Reading a minibinder's interface with holo-[acyl-carrier-protein] synthase

The surface this binder covers on holo-[acyl-carrier-protein] synthase is mostly the face of a beta sheet, where hydrophobic side chains and threonines are bordered by a few charges. An 82-residue helical minibinder lies across it.

Target sequence: MVIGIGIDLVQISRFEQAATRHGARLLNRLFTGAEQARLRHYRSPGRHLAARFAAKEAAFKALRTGWGQGVVWQDVEIVGGGREPSSVVLSGRARDVAACLGITQMLVTLTHDGDYAMACVVATDGR

Starting binder: RRERRERLVRRLLKEMGIDEDDPLARFVRQFVQEMLKAGGEDPEKRRRIARLLYKAAEDMSDRGNPEVAALLLIMYRVIRSR

Modelled complex:
């Protein structure tokens, strides 16, 4: 059963401008070290970072019925991508919120076209 | 125009057997409104959003999630409507 769904759209150029303006401080607040390391080898890392930011936003929206204090950006980690399917790993308070809602699975899809990246997250109970 | 899109969403959800009282119907309606707002009055931006929705639906279908794919296609159809 679907328990929650979130969608978010990010303008890639606007995200890249913010990242340039704020530098590593912004990226370290939004992304885990593993996420940043995984994308370092891409030709256009900004596009991939923008898509993953959209995925984190979508994940927060999917959890919104249990949205509570203390959930931070790094509680939602997007793993995989490229040639393999992307998936969501929850930690910290985000994992606790998901557990309280009966969520056992977070499905994610990432797409981009032109200057836009979109992510959709579906939270399910596995049944 | 907005009323027409609301009727289209309602019809498509009913075709999928999703009751209007189902939380899933509420989520779909909410997301359709967010996508239309994000597209604004720019036809090119709306076309890009539609392409993104279609790609996401294909990915969900390919990964064995046809129900989620169908919901994304509802959003796709609505964002393309006049």
């Amino acid at each position: 059963m679907v328990i929650g769904i979130g969608i978010d759209l990010v303008q890639i150029s606007r995200f890249e401008q913010a990242a340039t303006r704020h530098g590593a401080r912004l990226l370290n607040r939004l992304f885990t070290g593993a996420e940043q390391a995984r994308l370092r080898h891409y030709r256009s890392p900004g596009r991939h970072l923008a898509a993953r930011f959209a995925a984190k936003e979508a994940a927060f929206k999917a959890l919104r019925t249990g949205w509570g204090q203390g959930v931070v950006w790094q509680d939602v980690e997007i793993v995989g991508g490229g040639r393999e399917p992307s998936s969501v790993v929850l930690s910290g308070r985000a994992r606790d919120v998901a557990a309280c809602l009966g969520i056992t699975q977070m499905l994610v899809t990432l797409t981009h076209d032109g200057d836009y990246a979109m992510a959709c997250v579906v939270a399910t109970d596995g049944r | 125009r907005r009323e027409r899109r609301e009727r289209l969403v309602r019809r498509l959800l009913k075709e999928m057997g999703i009751d209007e009282d189902d939380p899933l119907a509420r989520f779909v309606r909410q997301f359709v409104q967010e996508m239309l707002k994000a597209g604004g009055e720019d036809p090119e931006k709306r076309r890009r959003i539609a392409r993104l929705l279609y790609k996401a639906a294909e990915d969900m279908s390919d990964r064995g999630n046809p129900e989620v794919a169908a919901l994304l296609l509802i959003m796709y159809r609505v964002i393309r409507s006049r």

All structures and binding changes here are computed predictions, not experimental observations. Each candidate is compared with the template, the best design so far. Changed residues always belong to the binder, and the residues they touch belong to the target.

What does R48K do, given that Arg48 in helix 3 forms a salt bridge with Asp113 and rests against Tyr116? The change is predicted to weaken binding, and the candidate finds no reliable pose. Lysine keeps the charge, so arginine's reach and flat guanidinium group may matter here.

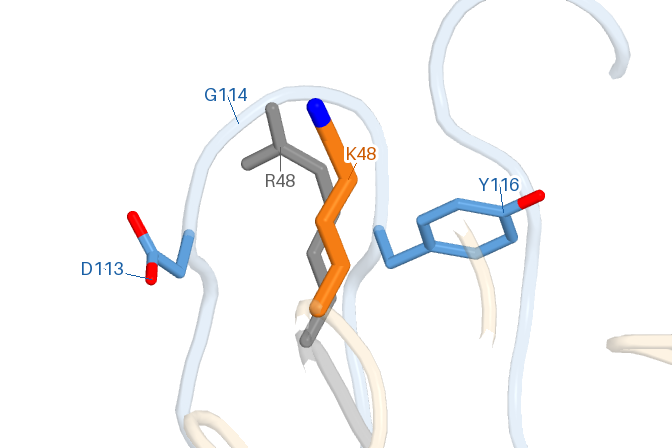
R48K near target Asp113, Gly114 and Tyr116, with the old side chain gray, the new one orange and target residues blue. In every panel, a dashed line is a polar contact in that particular model; some don't hold up in repeat predictions, and the text doesn't count them.

How does A56Q + M60Y fare? In helix 3, Ala56 touches Thr109, while Met60 lies across Leu107, Val108 and Thr109. The result is a predicted loss, with the binder's placement uncertain. Bulkier, more polar side chains may fit poorly against the sheet, though either change could be responsible.

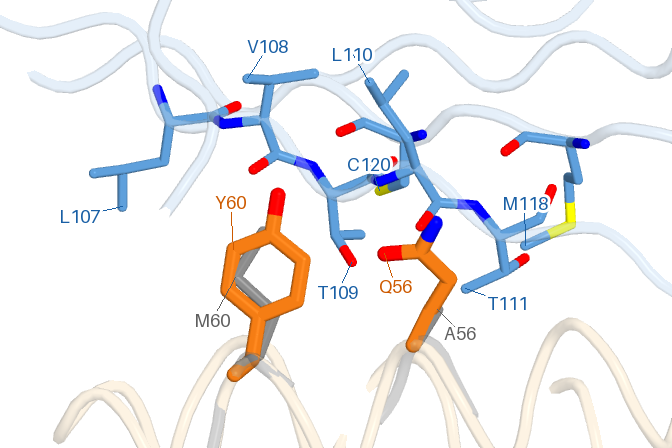
A56Q + M60Y overlaid on the template's pose, near target Leu107, Thr109, Thr111 and Met118.

Can N65Q matter, when Asn65 sits in a loop and only grazes Leu107? The modelled interaction gets stronger, and this candidate becomes the template. Gln65 settles against Leu107, probably because the extra methylene lets it reach.

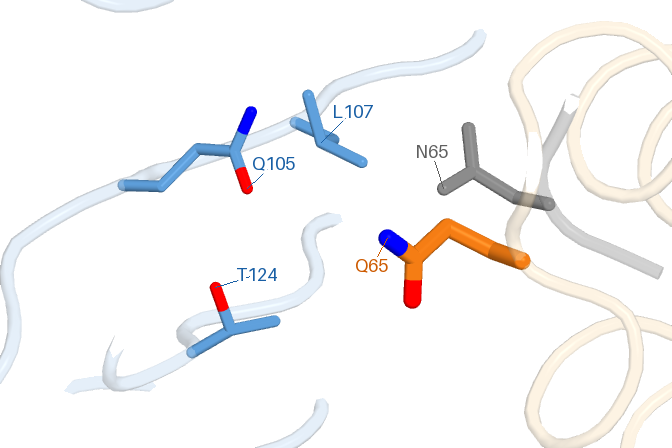
N65Q beside target Gln105, Leu107 and Thr124.

What about L52Q? Leu52, in helix 3, nestles among Thr111, His112, Asp113, Tyr116 and Met118. This candidate scores below the template and has no dependable pose. Burying a polar amide in place of leucine likely costs hydration without repaying it in hydrogen bonds.

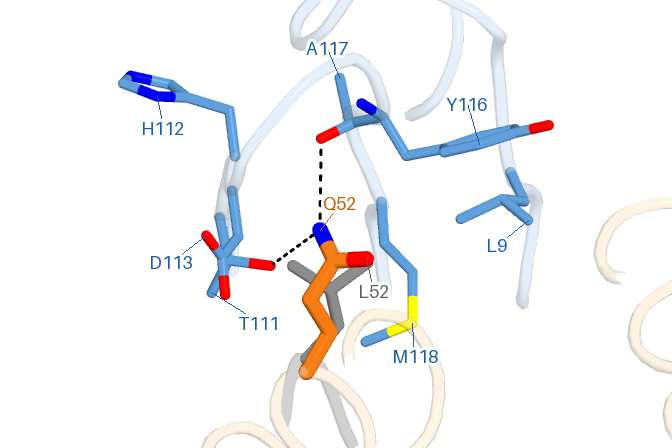
L52Q among target Thr111, His112, Asp113, Tyr116 and Met118.

Where does F27T + K55R lead? Phe27 in helix 2 covers Ile5 and Gly6, and Lys55 in helix 3 touches Thr111 and hydrogen-bonds to the His112 backbone. The pair brings a large predicted gain and is carried forward. Thr27 still meets Ile5, while Arg55 keeps the backbone bond and adds a salt bridge to Asp113. That bridge is a plausible contributor, but the two effects cannot be separated.

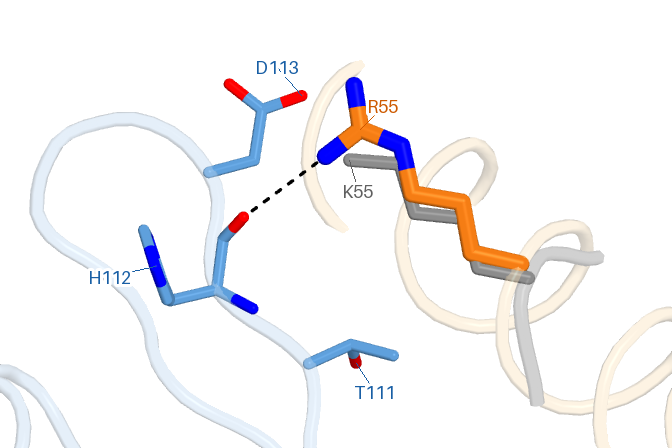
K55R beside target Thr111, His112 and Asp113.

With Thr27 touching only Ile5, what does T27W offer? It is predicted to be damaging. Trp27 spreads from Val2 to Ile5, but the binder's Phe31 shifts away from Asp8 and Met118. A large ring here seems to displace more useful packing.

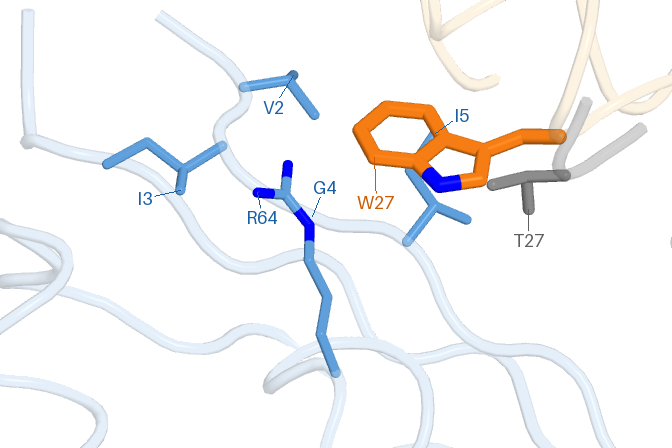
T27W near target Val2, Ile3, Gly4 and Ile5.

How does the interface take F31M + L52W + D59H? Phe31 in helix 2 contacts Ile7, Asp8 and Met118, Leu52 occupies its site by Thr111, and Asp59 in helix 3 hydrogen-bonds to Thr109. The modelled interaction gets much weaker. Met31 lacks the Met118 contact, Trp52 moves toward Ile7 and Cys120, and His59 loses the hydrogen bond. Any of these could contribute.

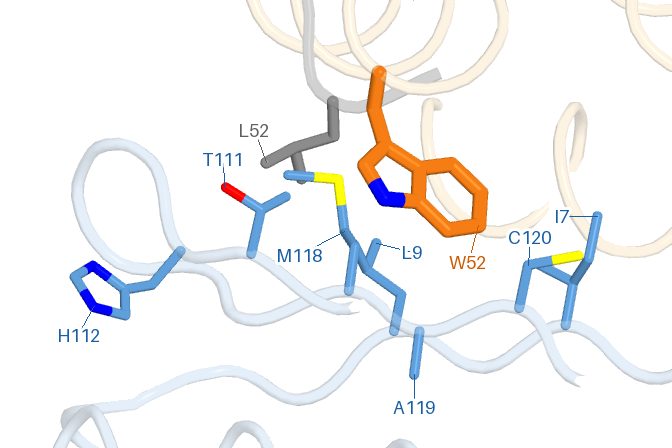
L52W among target Ile7, Thr111, Met118, Ala119 and Cys120.

What follows from K45W + L53F, where helix 3 has Lys45 against Tyr116 and Leu53 against Met118? The predicted loss is large. Both rings keep those partners and Phe53 also reaches Ile7, yet the binder's Phe31 again leaves Asp8 and Met118. Crowding between the binder's helices is one possible cause.

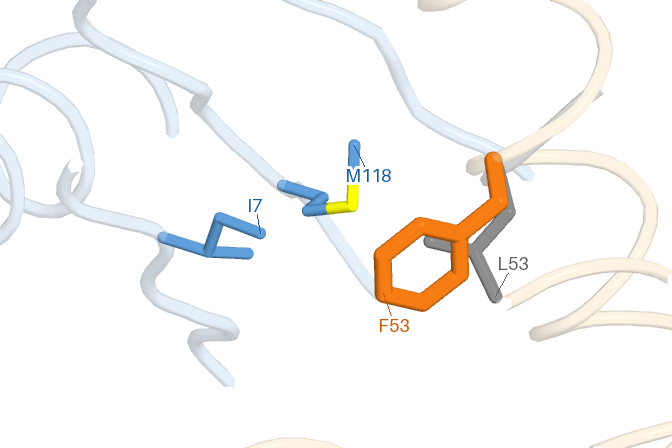
L53F beside target Ile7 and Met118.

Glu34 in helix 2 forms a salt bridge with Lys61 but sits near the like-charged Asp8, so how does E34Y do? It scores far below the template. Tyr34 lies against Asp8 and Leu9 and hydrogen-bonds to the Leu9 backbone, but makes no salt bridge. This spot between opposite charges may prefer a charged partner.

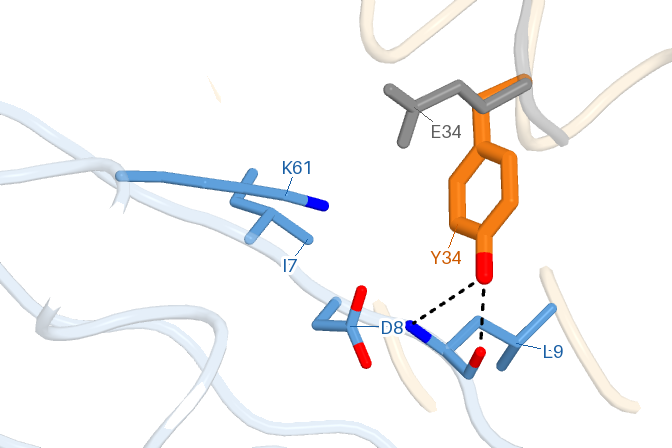
E34Y near target Ile7, Asp8, Leu9 and Lys61.

And what of E34R + L53A + M60L? Glu34 still lies between Asp8 and Lys61, Leu53 touches Met118, and Met60 now meets Thr109, Cys120 and Val122. The combination is predicted to be advantageous and becomes the template. Arg34 pairs with Asp8 and bonds to the Leu9 backbone, although it is near the positive Lys61. Ala53 only brushes Met118, and Leu60 keeps methionine's partners. The new polar contacts may help, but no single change can be credited.

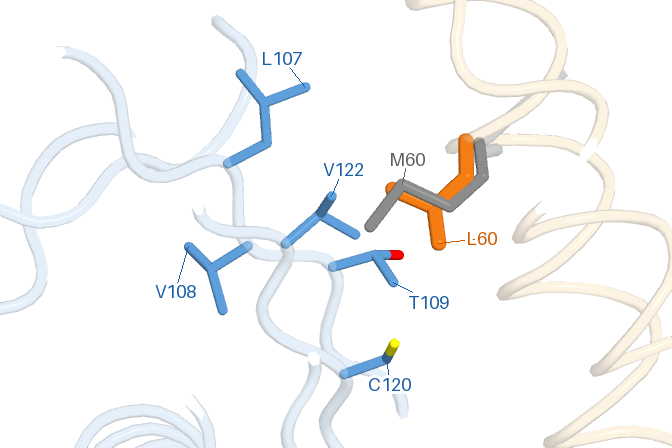
M60L near target Leu107, Thr109, Cys120 and Val122.

Ala56 now makes only faint contact with Thr109 and Met118, so what happens with A56I? It is predicted to strengthen binding and is kept. Ile56 fits against Thr109, Thr111, Met118 and Ala119, even as the binder's Arg55 gives up its salt bridge. A branched, nonpolar side chain apparently fills spare room, which the polar glutamine tried earlier may have been ill suited to do.

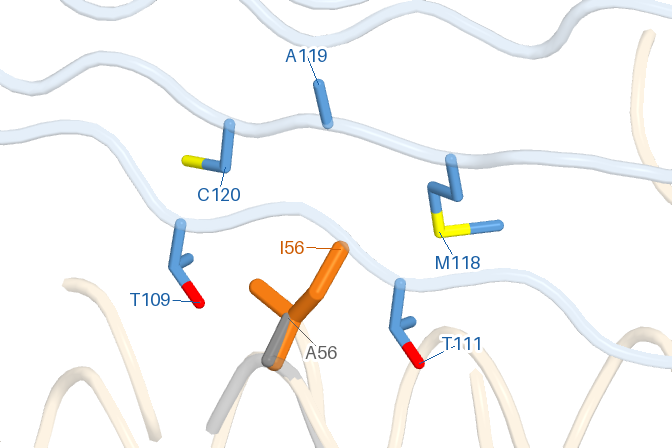
A56I among target Thr109, Thr111, Met118, Ala119 and Cys120.

What comes of A38E + D62R? Ala38 in helix 2 touches Tyr116, while Asp62 in helix 3 has no lasting target contact. The candidate scores level with the template, which stays. Glu38 adds a salt bridge to Arg14 and a hydrogen bond to Tyr116, and Arg62 remains unengaged. Perhaps water competes too well for these polar partners.

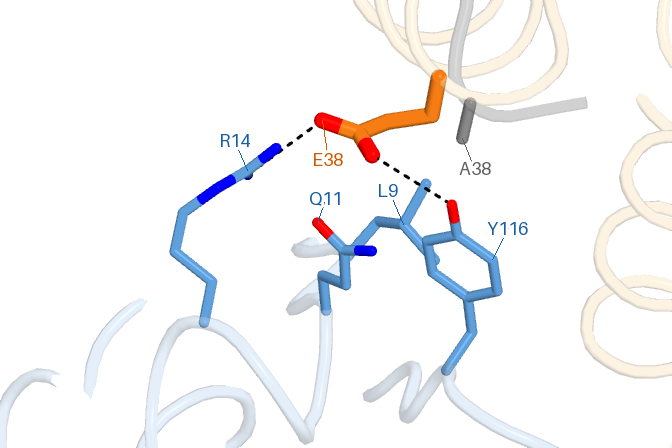
A38E near target Leu9, Gln11, Arg14 and Tyr116.

Does K37R + R47E register, when neither Lys37 in helix 2 nor Arg47 in helix 3 steadily touches the target? The pair is predicted to be tolerated, without displacing the template. The new residues also stay clear of the target, which likely explains the indifference.

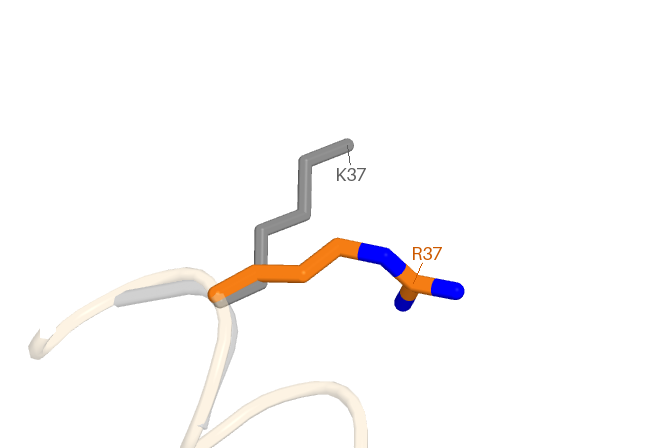
K37R, with no target residue close enough to be drawn.

How about R63M, where Arg63 in helix 3 leans on Leu107 and hydrogen-bonds to the Val108 backbone? Predicted binding is essentially unchanged, and the template stands. Met63 keeps the Leu107 contact without the bond, suggesting that the bond is dispensable or offset by nearby repacking.

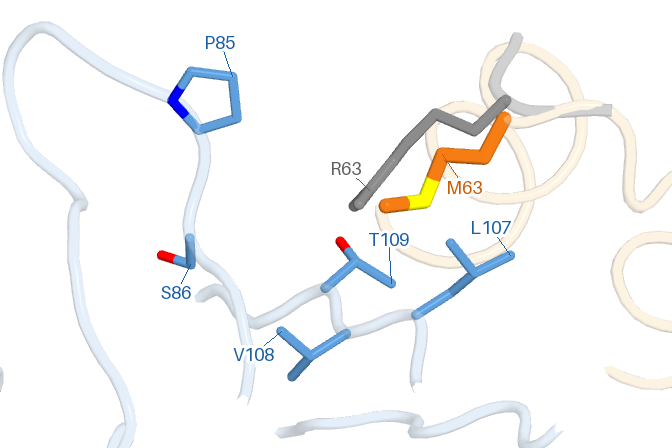
R63M near target Pro85, Ser86, Leu107, Val108 and Thr109.

What does A38M + L52Y bring, with Ala38 on Tyr116 and Leu52 between Thr111, Tyr116 and Met118? It is predicted to weaken binding sharply. Met38 reaches Leu9 and Tyr52 bonds to the Asp113 backbone, but the binder's Arg55 loses its bond to His112, as it did alongside Trp52. A ring at 52 may be too bulky, though Met38 could share the blame.

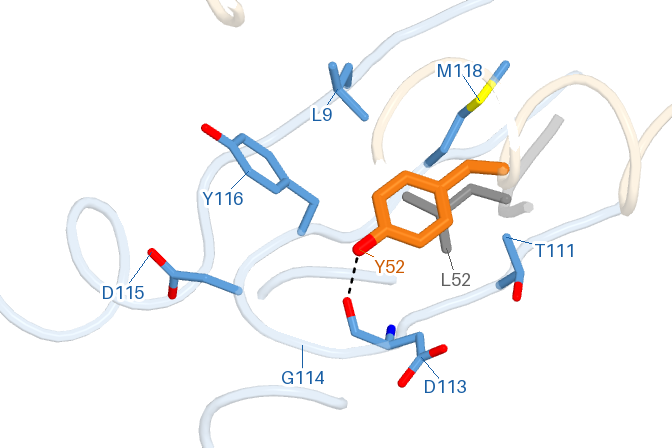
L52Y among target Thr111, Asp113, Tyr116 and Met118.

Is R63M + V78A any different from R63M alone? Arg63 holds Leu107 and the Val108 backbone, while Val78 in helix 4 has no steady partner. The modelled interaction stays about the same, and neither change is kept. Met63 only skims the strand and Ala78 stays out of contact, so both positions appear permissive.

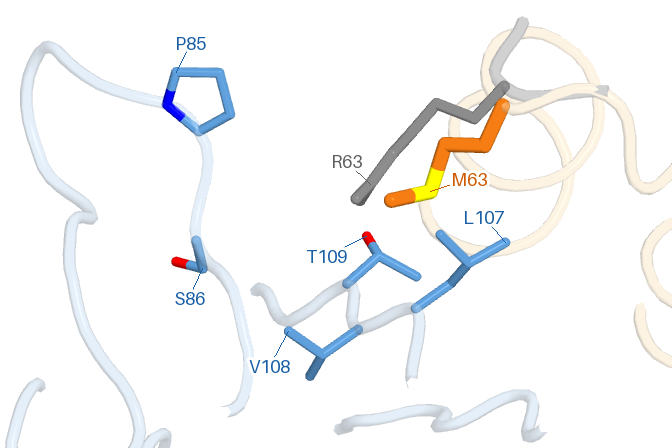
R63M near target Leu107, Val108 and Thr109.

How does F31L + L52A + A53R turn out? Phe31 spans Ile7, Asp8, Leu9 and Met118, Leu52 fills its usual site, and Ala53 touches Met118. There is a large predicted loss. Leu31 retains only Ile7, Ala52 only Met118, and Arg53 puts a charge against Met118. The binder's Arg34 also loses its bonds to Asp8 and Leu9. Thinner central packing and a poorly placed charge may both contribute.

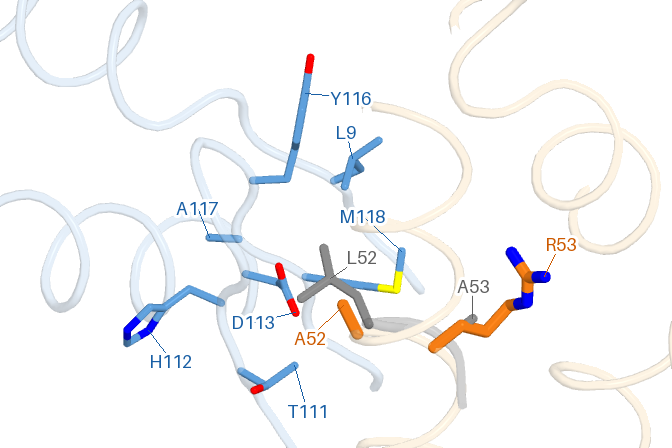
L52A and A53R near target Thr111, His112, Tyr116 and Met118.

The best design carries F27T + E34R + L53A + K55R + A56I + M60L + N65Q. It scores far above the starting binder, with a confidently predicted interface.

Final binder: RRERRERLVRRLLKEMGIDEDDPLARTVRQFVQRMLKAGGEDPEKRRRIARLAYRIAEDLSDRGQPEVAALLLIMYRVIRSR

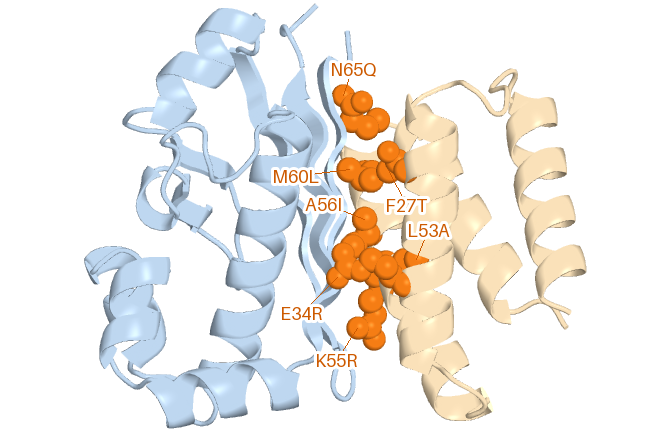
The final complex, with the target pale blue, the binder pale orange and side chains that differ from the start as orange spheres.

For this target, the predictions favor a close-fitting hydrophobic center: binder Phe31, Leu52 and Ile56 gathered around target Met118, with Ile56 also covering Thr109 and Thr111. Every candidate replacing Leu52 scores lower, though only glutamine is tested alone. Modest side chains at binder positions 27, 53 and 60 accompany the gains, and glutamine outdoes asparagine at 65.

Around that center, the predictions favor binder Arg34 facing target Asp8, Arg55 at the His112 backbone and Asp59 at Thr109, although none is tested in isolation. Arginine is also preferred to lysine at 48, despite making no steady contact in the final model. Binder positions 37, 47, 62, 63 and 78 look forgiving. The changes to avoid are large rings at 27, 34 and probably 52 and 53, and polar groups buried against the sheet. Extra contacts bring no predicted benefit when they come at the expense of the central packing.